# Antibody Fv variants against a Bifidobacterium acylphosphatase

The target is acylphosphatase from Bifidobacterium: MMSDEIIRVHAVVTGMVQGVGFRYFVVMKTRSIGGLSGWVRNRYDGSVEVEAQGPRGSVAQLISALKVGPRWSQVEHVQVREIPTEGDDGAGMGDGAGSKRGFRAGGGSRRAAEQADSFRVYPDA

The starting Fv, numbered sequentially along each chain: VH: QVQLVQSGAEVKKPGASVKVSCKAFGYTFTGHNIHWVRQAPGQGLEWVGWIYPGNGNTKYAQKFQGRVTMTRDTSISTAYMELSRLRSDDTAVYYCARIVQINEYFALDVWGQGTMVTVSS VL: DIQMTQSPSSVSASVGDRVTIACRASQDISKYLNWYQQRPGKAPQLLIYAASTLQSGVPSRFSGSGSGTDFTLTINSLQPEDFATYYCQQNYTFLLTFGGGTKLEIK

Folding the sequences together gives this model.
Amino acid sequence: MMSDEIIRVHAVVTGMVQGVGFRYFVVMKTRSIGGLSGWVRNRYDGSVEVEAQGPRGSVAQLISALKVGPRWSQVEHVQVREIPTEGDDGAGMGDGAGSKRGFRAGGGSRRAAEQADSFRVYPDA
Amino acid sequence: QVQLVQSGAEVKKPGASVKVSCKAFGYTFTGHNIHWVRQAPGQGLEWVGWIYPGNGNTKYAQKFQGRVTMTRDTSISTAYMELSRLRSDDTAVYYCARIVQINEYFALDVWGQGTMVTVSS
Amino acid sequence: DIQMTQSPSSVSASVGDRVTIACRASQDISKYLNWYQQRPGKAPQLLIYAASTLQSGVPSRFSGSGSGTDFTLTINSLQPEDFATYYCQQNYTFLLTFGGGTKLEIK
Repeated sequence: MMSDEIIRVHAVVTGMVQGVGFRYFVVMKTRSIGGLSGWVRNRYDGSVEVEAQGPRGSVAQLISALKVGPRWSQVEHVQVREIPTEGDDGAGMGDGAGSKRGFRAGGGSRRAAEQADSFRVYPDA
Repeated sequence: QVQLVQSGAEVKKPGASVKVSCKAFGYTFTGHNIHWVRQAPGQGLEWVGWIYPGNGNTKYAQKFQGRVTMTRDTSISTAYMELSRLRSDDTAVYYCARIVQINEYFALDVWGQGTMVTVSS
Repeated sequence: DIQMTQSPSSVSASVGDRVTIACRASQDISKYLNWYQQRPGKAPQLLIYAASTLQSGVPSRFSGSGSGTDFTLTINSLQPEDFATYYCQQNYTFLLTFGGGTKLEIK
């Protein structure tokens, strides 16, 4: 179904969003929604940056949550763009040399949705 | 050992400004908000505001808006609170405190020793 | 702003007594309520967070309870070091507020 399509998004959250527990909020929200993988980090420009991959419906739920944020935040804007999916995708065949650590054919994008709870907090950048 | 060490006591005249420092030890200074809380003699605790040292963002209690400025110097792990146009009722001990996040909860887990500011003519 | 009302403002008690201190919020703050102990001449210290969770190193004779608008701090079997002022504090919002304090004095 169209709602089961695996997508990946890049989101930048601006406003009063650092020092308010935003990264913890994102991690907990992804666990509550389920089926999401990706990461969250603070940016030196004061924004919070998120990449998330999973079913389109689950990603939409996360984006809606980012627009609200935790109770201590004041979210001004969430800029979202769709980006290529990641993982051990079928491109393991197409980029076999580049996949030397974990060469694997097919299935990567579906794997990302099935590997819920792989959401990580990355170092600031 | 996590610790906050504040600058020494100050005596000021009405209309002057005071700048209190708060030096952090034993943790990543830029990762935690610093709150400022004051206590007038014989009175309770009154929240002044917070600064996030990671980006310098601040929030002030409305009572202090326009008179307080909170800053930090990340190179020396030090937060500052400056209060201008001092009045006698600004006489208080000024504390800095670190906020910690434990799951969805926040608490002021480490406090500085306090800085007495006396405003008198 | 969320107002925090503590009662009583002071209480006189003896070593070994049980004391209960109340804190009321002007609106529902869920469990976003902390308690601090301030001994004379010292900075406050965190005692309880999340309404009922003891900070590391706090003796088990301290307990906190409540949710919503009504909260209590209970001290079982008072010790000499417990004579201090106790403050509740909400952090439901980023505009923190404290109760007026309860001074616990030795009888």

All structures and binding effects described here are predicted by computation, and none is measured in a laboratory.

## Round 1: VH N33D/I99V

The starting design is the first reference. Its VH Asn33 hydrogen-bonds to the backbone of target Gly19, and VH Ile99 rests against target Trp72.

The variant is expected to be a far weaker binder and is set aside. It has no reliably modelled placement. Aspartate may lack a needed hydrogen-bond donor, or valine may leave a gap, but the effects cannot be separated.

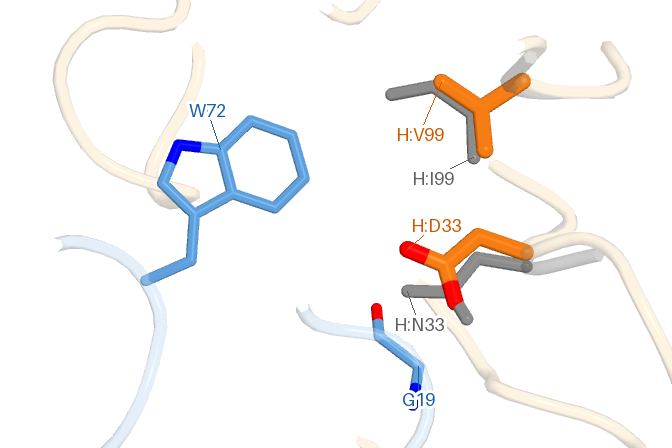
VH N33D/I99V overlaid on the reference pose near target Gly19 and Trp72, with old side chains gray, new ones orange and target residues blue. In every panel, a dashed line is a polar contact in that particular model; some don't hold up in repeat predictions, and the text doesn't count them.

## Round 2: VH T58L/VL Y92I

VH Thr58 grazes target Met16, while the backbone of VL Tyr92 hydrogen-bonds to target Arg71.

This pair gives a poorer predicted binder, so the reference stands. The new contacts are uncertain. A backbone bond needs no particular side chain, but either replacement might alter the shape of its loop.

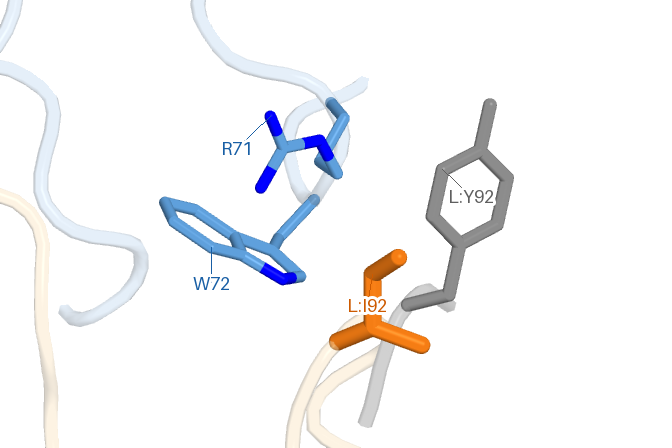
VL Y92I beside target Arg71 and Trp72.

## Round 3: VH K59N

VH Lys59, in CDR-H2, lies against target Met16.

With asparagine here, the Fv is expected to be a much weaker binder, and lysine stays. No dependable complex emerges. Lysine's long hydrocarbon stem plausibly offers methionine a surface that short, polar asparagine cannot.

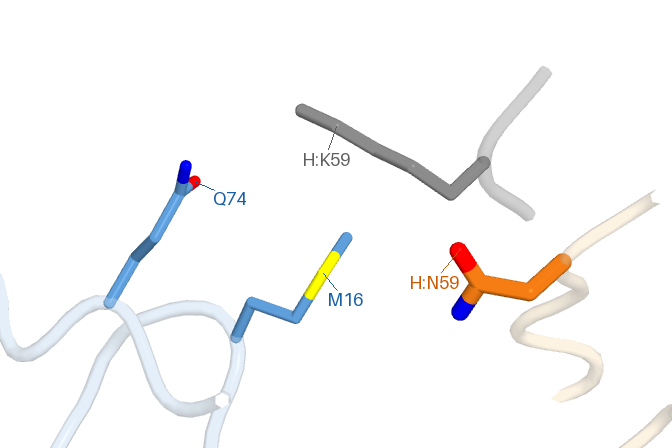
VH K59N with target Met16 and Gln74.

## Round 4: VH N103G/VL N91E

VH Asn103 leans on target Tyr24. VL Asn91 contacts target Trp72 and hydrogen-bonds through its backbone to target Arg71 and Trp72.

The result is a far better predicted binder and becomes the reference. VL Glu91 keeps the backbone bonds, gives up the packing against Trp72 and forms a salt bridge with Arg71. VH Gly103 hardly reaches Tyr24, and VH Gln101 loses its contact there. The charge pairing is a likely contributor, although glycine may also let CDR-H3 relax.

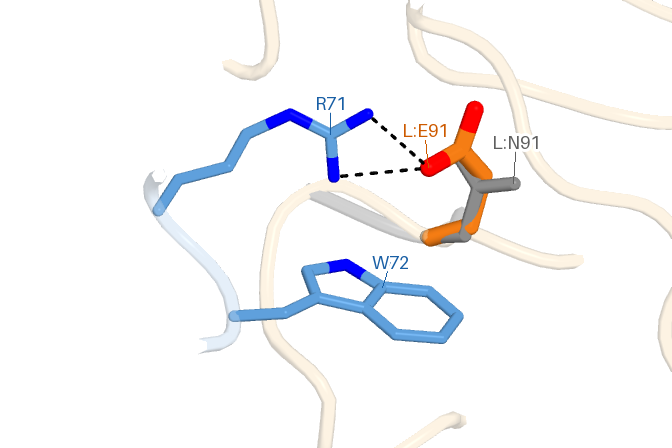
VL N91E beside target Arg71 and Trp72.

## Round 5: VH E104S/VL Y32F

Both positions meet target Arg71: VH Glu104 hydrogen-bonds to it through the backbone, and VL Tyr32 lies against it.

The variant is a poorer predicted binder and is dropped. Both contacts persist, so they do not explain the decline. Losing a negative charge or a hydroxyl near the arginine might matter.

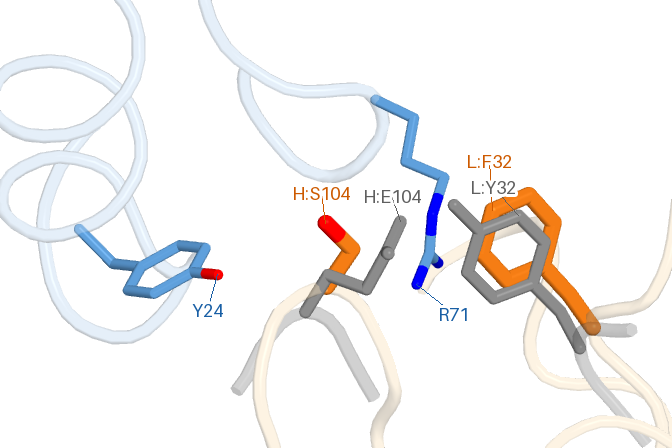
VH E104S/VL Y32F with target Tyr24 and Arg71.

## Round 6: VH N57T/F106L

VH Asn57 makes marginal contact with target Met16, and VH Phe106 presses against target Trp72.

A much weaker binder is expected, leaving the reference unchanged. The Fv cannot be placed with confidence. Leucine may fit the tryptophan less well than an aromatic ring does, though VH Thr57 could share the blame.

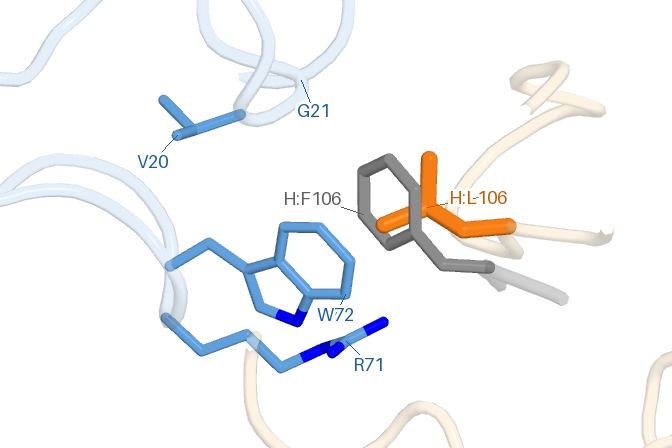
VH F106L among target Val20, Gly21, Arg71 and Trp72.

## Round 7: VL Y32E

VL Tyr32, in CDR-L1, flanks target Arg71.

Glutamate makes this a far poorer predicted binder, so tyrosine is retained. The binding geometry is unresolved. An acid near arginine looks attractive, but this position probably needs a broad ring, and another negative charge may repel VL Glu91.

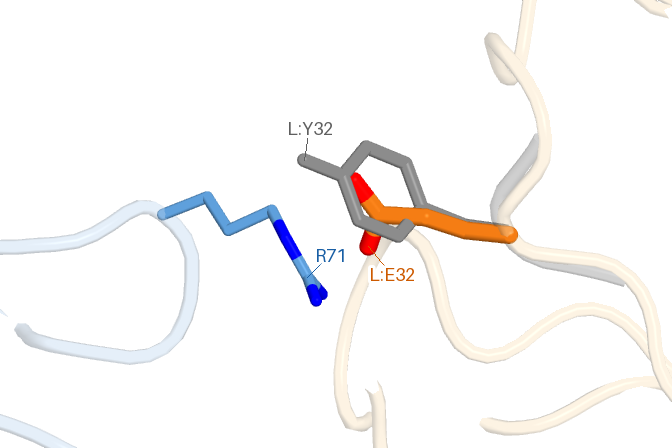
VL Y32E overlaid on the reference pose beside target Arg71.

## Round 8: VL F94L

VL Phe94, in CDR-L3, contacts target Trp72.

Predicted binding is about the same, and the reference holds. Leucine still meets Trp72, although VH Lys59 loses contact with target Met16. The aromatic ring at VL position 94 appears dispensable.

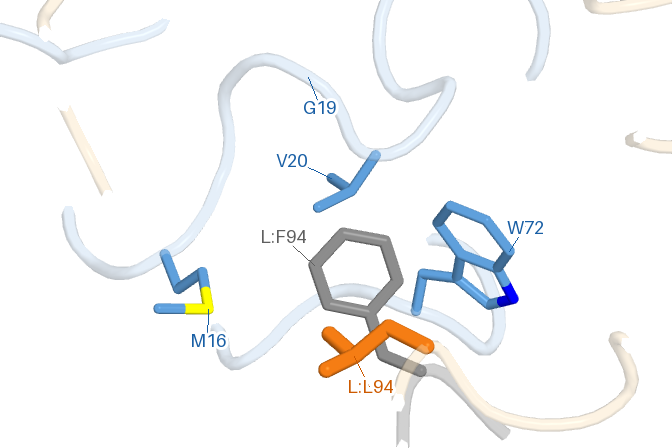
VL F94L with target Met16, Gly19, Val20 and Trp72.

## Round 9: VH F106R

VH Phe106 sets its ring, carried on CDR-H3, against target Trp72.

This variant is expected to be a far weaker binder and is not kept. Arginine maintains that contact and hydrogen-bonds to the backbone of target Val20, but brings positive charge close to target Arg71. Repulsion probably outweighs the added bond.

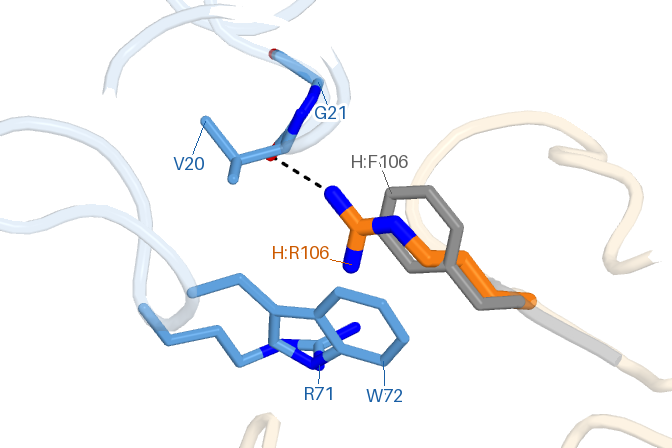
VH F106R among target Val20, Gly21, Arg71 and Trp72.

## Round 10: VL E91Y/F94S

VL Glu91 forms the salt bridge with target Arg71, and its backbone bonds to Arg71 and Trp72. VL Phe94 touches the same tryptophan.

Together the replacements yield a much poorer predicted binder, and the reference remains. Both new residues contact Trp72, but VL Tyr91 has neither the salt bridge nor the backbone bond to Arg71. VH Glu104 also loses its bond to Arg71, and VH Lys59 leaves target Met16. New packing, of VH Glu104 on target Tyr24 and VL Tyr92 on Arg71, apparently cannot make up for the disrupted polar network.

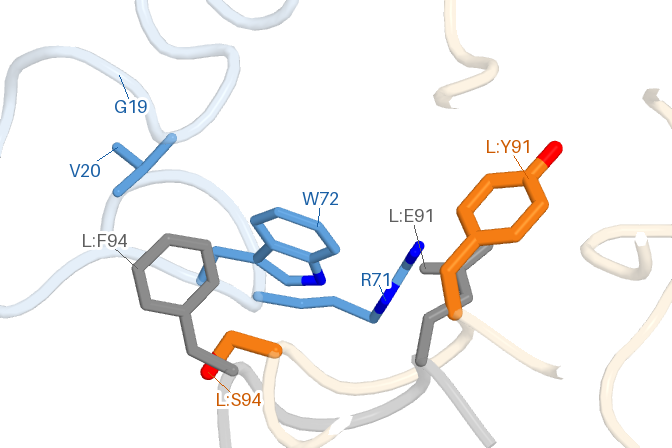
VL E91Y/F94S with target Gly19, Val20, Arg71 and Trp72.

## Round 11: VH F106Y

This replacement adds a hydroxyl to VH Phe106, whose ring meets target Trp72.

The Fv is expected to be a weaker binder, so phenylalanine stays. Tyrosine keeps the Trp72 contact and hydrogen-bonds to the backbone of target Val20 and Gly21, while VH Gln101 regains target Tyr24. These gains do not account for the outcome. Stripping water from the hydroxyl may cost more than its bonds return.

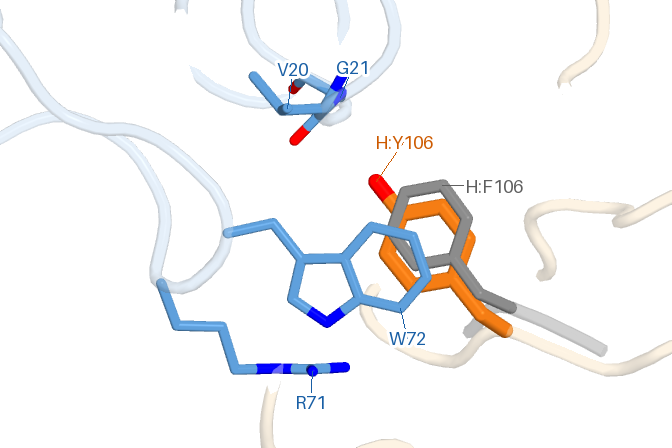
VH F106Y among target Val20, Gly21, Arg71 and Trp72.

## Round 12: VH F106Y/VL L96Y

VH Phe106 and VL Leu96 both nestle against target Trp72.

The double replacement is a far poorer predicted binder and is discarded. Its contacts cannot be assigned reliably. The decline exceeds that of VH F106Y alone, suggesting that VL Tyr96 adds a penalty, perhaps by crowding the tryptophan.

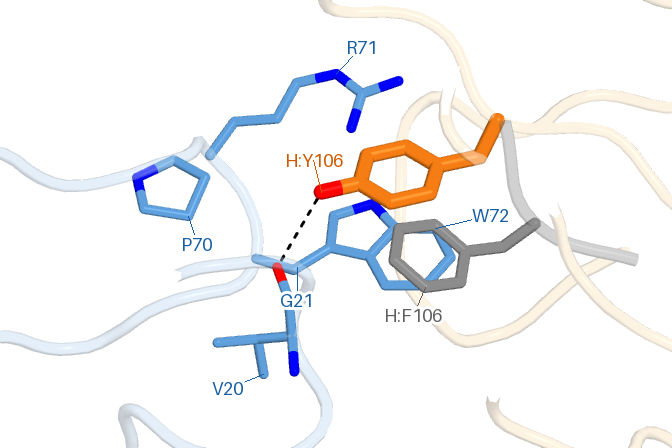
VH F106Y with target Val20, Gly21, Pro70, Arg71 and Trp72.

## Round 13: VL F94S

VL Phe94, next to target Trp72, now changes to serine with VL Glu91 left in place.

A stronger binder is expected, and this variant becomes the reference. Serine still touches Trp72, so the contacts offer no clear explanation. Since leucine was neutral, a more compact residue may simply fit better. The loss in round 10 can now be traced to VL E91Y, the only difference between that variant and this one.

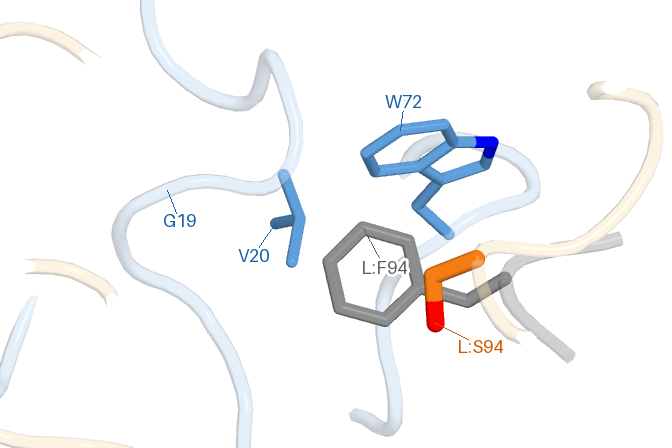
VL F94S beside target Gly19, Val20 and Trp72.

## Round 14: VL S94P

In the reference, VL Ser94 sits against target Trp72.

Proline gives a comparable predicted binder, and serine is carried forward. The Trp72 contact survives. Because proline has no hydroxyl, compactness seems more important here than side-chain hydrogen bonding.

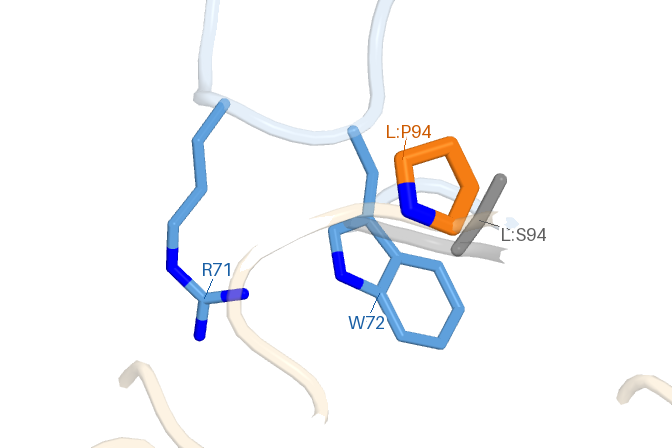
VL S94P near target Arg71 and Trp72.

## Round 15: VH N33Q

VH Asn33, in CDR-H1, rests on target Gly19 and hydrogen-bonds to its backbone.

The glutamine variant is a better predicted binder and takes over as the reference. It preserves the bond and shifts its packing from Gly19 to target Trp72, while VH Tyr52 loses a hydrogen bond to target Asn42. The extra methylene probably extends the reach while retaining the amide donor, which aspartate lacked in round 1.

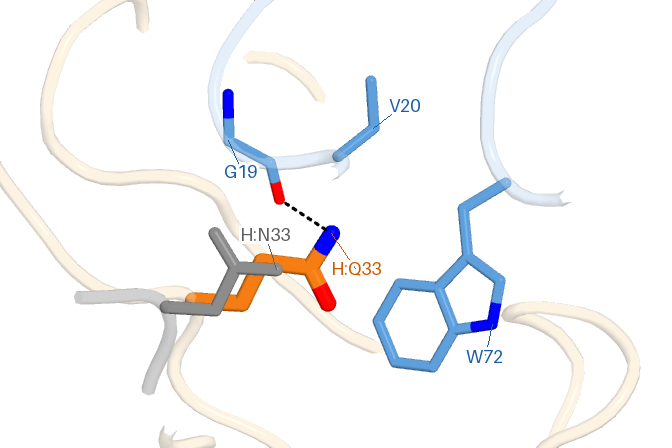
VH N33Q with target Gly19, Val20 and Trp72.

## Round 16: VH Y105Q

VH Tyr105, in CDR-H3, only brushes target Arg71.

The variant is expected to bind about equally well, and the reference is kept. Glutamine is similarly peripheral, suggesting that this side chain contributes little to the interface.

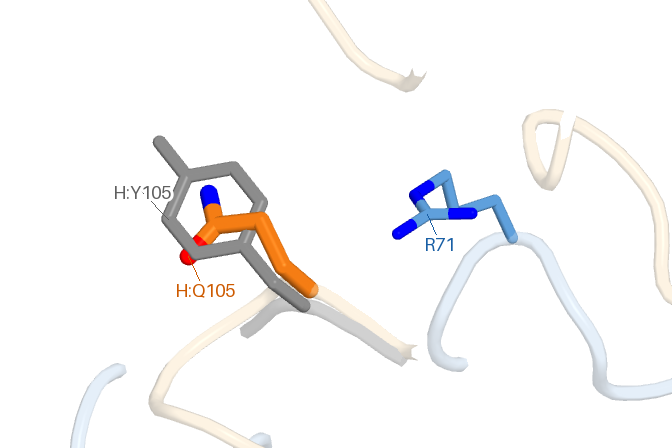
VH Y105Q beside target Arg71.

## The final design and what the target favors

The best design of the series carries VH N33Q/N103G and VL N91E/F94S, and is expected to be a far stronger binder than the start.

Its sequence is: VH: QVQLVQSGAEVKKPGASVKVSCKAFGYTFTGHQIHWVRQAPGQGLEWVGWIYPGNGNTKYAQKFQGRVTMTRDTSISTAYMELSRLRSDDTAVYYCARIVQIGEYFALDVWGQGTMVTVSS VL: DIQMTQSPSSVSASVGDRVTIACRASQDISKYLNWYQQRPGKAPQLLIYAASTLQSGVPSRFSGSGSGTDFTLTINSLQPEDFATYYCQQEYTSLLTFGGGTKLEIK

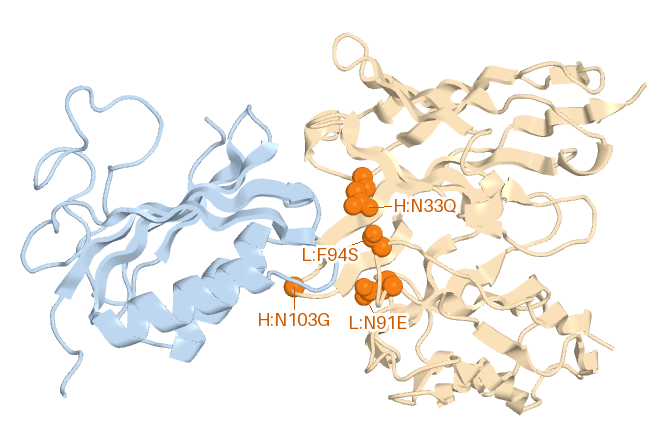
The whole final complex, with the target pale blue, the binder pale orange and side chains that differ from the start as orange spheres.

The confidently modelled interface centers on the target's loop residues Arg71 and Trp72. Around Arg71, the predictions favor an acid at VL 91, tyrosine at VL 32, and loop shapes that preserve backbone bonds from VL Glu91, VL Tyr92 and VH Glu104. Around Trp72, they favor a nonpolar lining of VH Ile99, VH Phe106 and VL Leu96, with compact serine or proline at VL 94.

Glutamine is preferred at VH 33, where it links Trp72 to the backbone of target Gly19, and VH Tyr52 covers target Gln18 and Gly19. VH Trp50, Asn57 and Lys59 meet target Met16, with the long lysine also bonding to target Gln74. Close packing on target Tyr24 appears unnecessary.

The predictions disfavor positive charge or an added hydroxyl at VH 106, an acid in place of the ring at VL 32, tyrosine at VL 91 and probably VL 96, and shortening VH Lys59 to asparagine. Extra hydrogen bonds alone do not ensure a better predicted binder, so each side chain should also suit its surroundings in size and charge.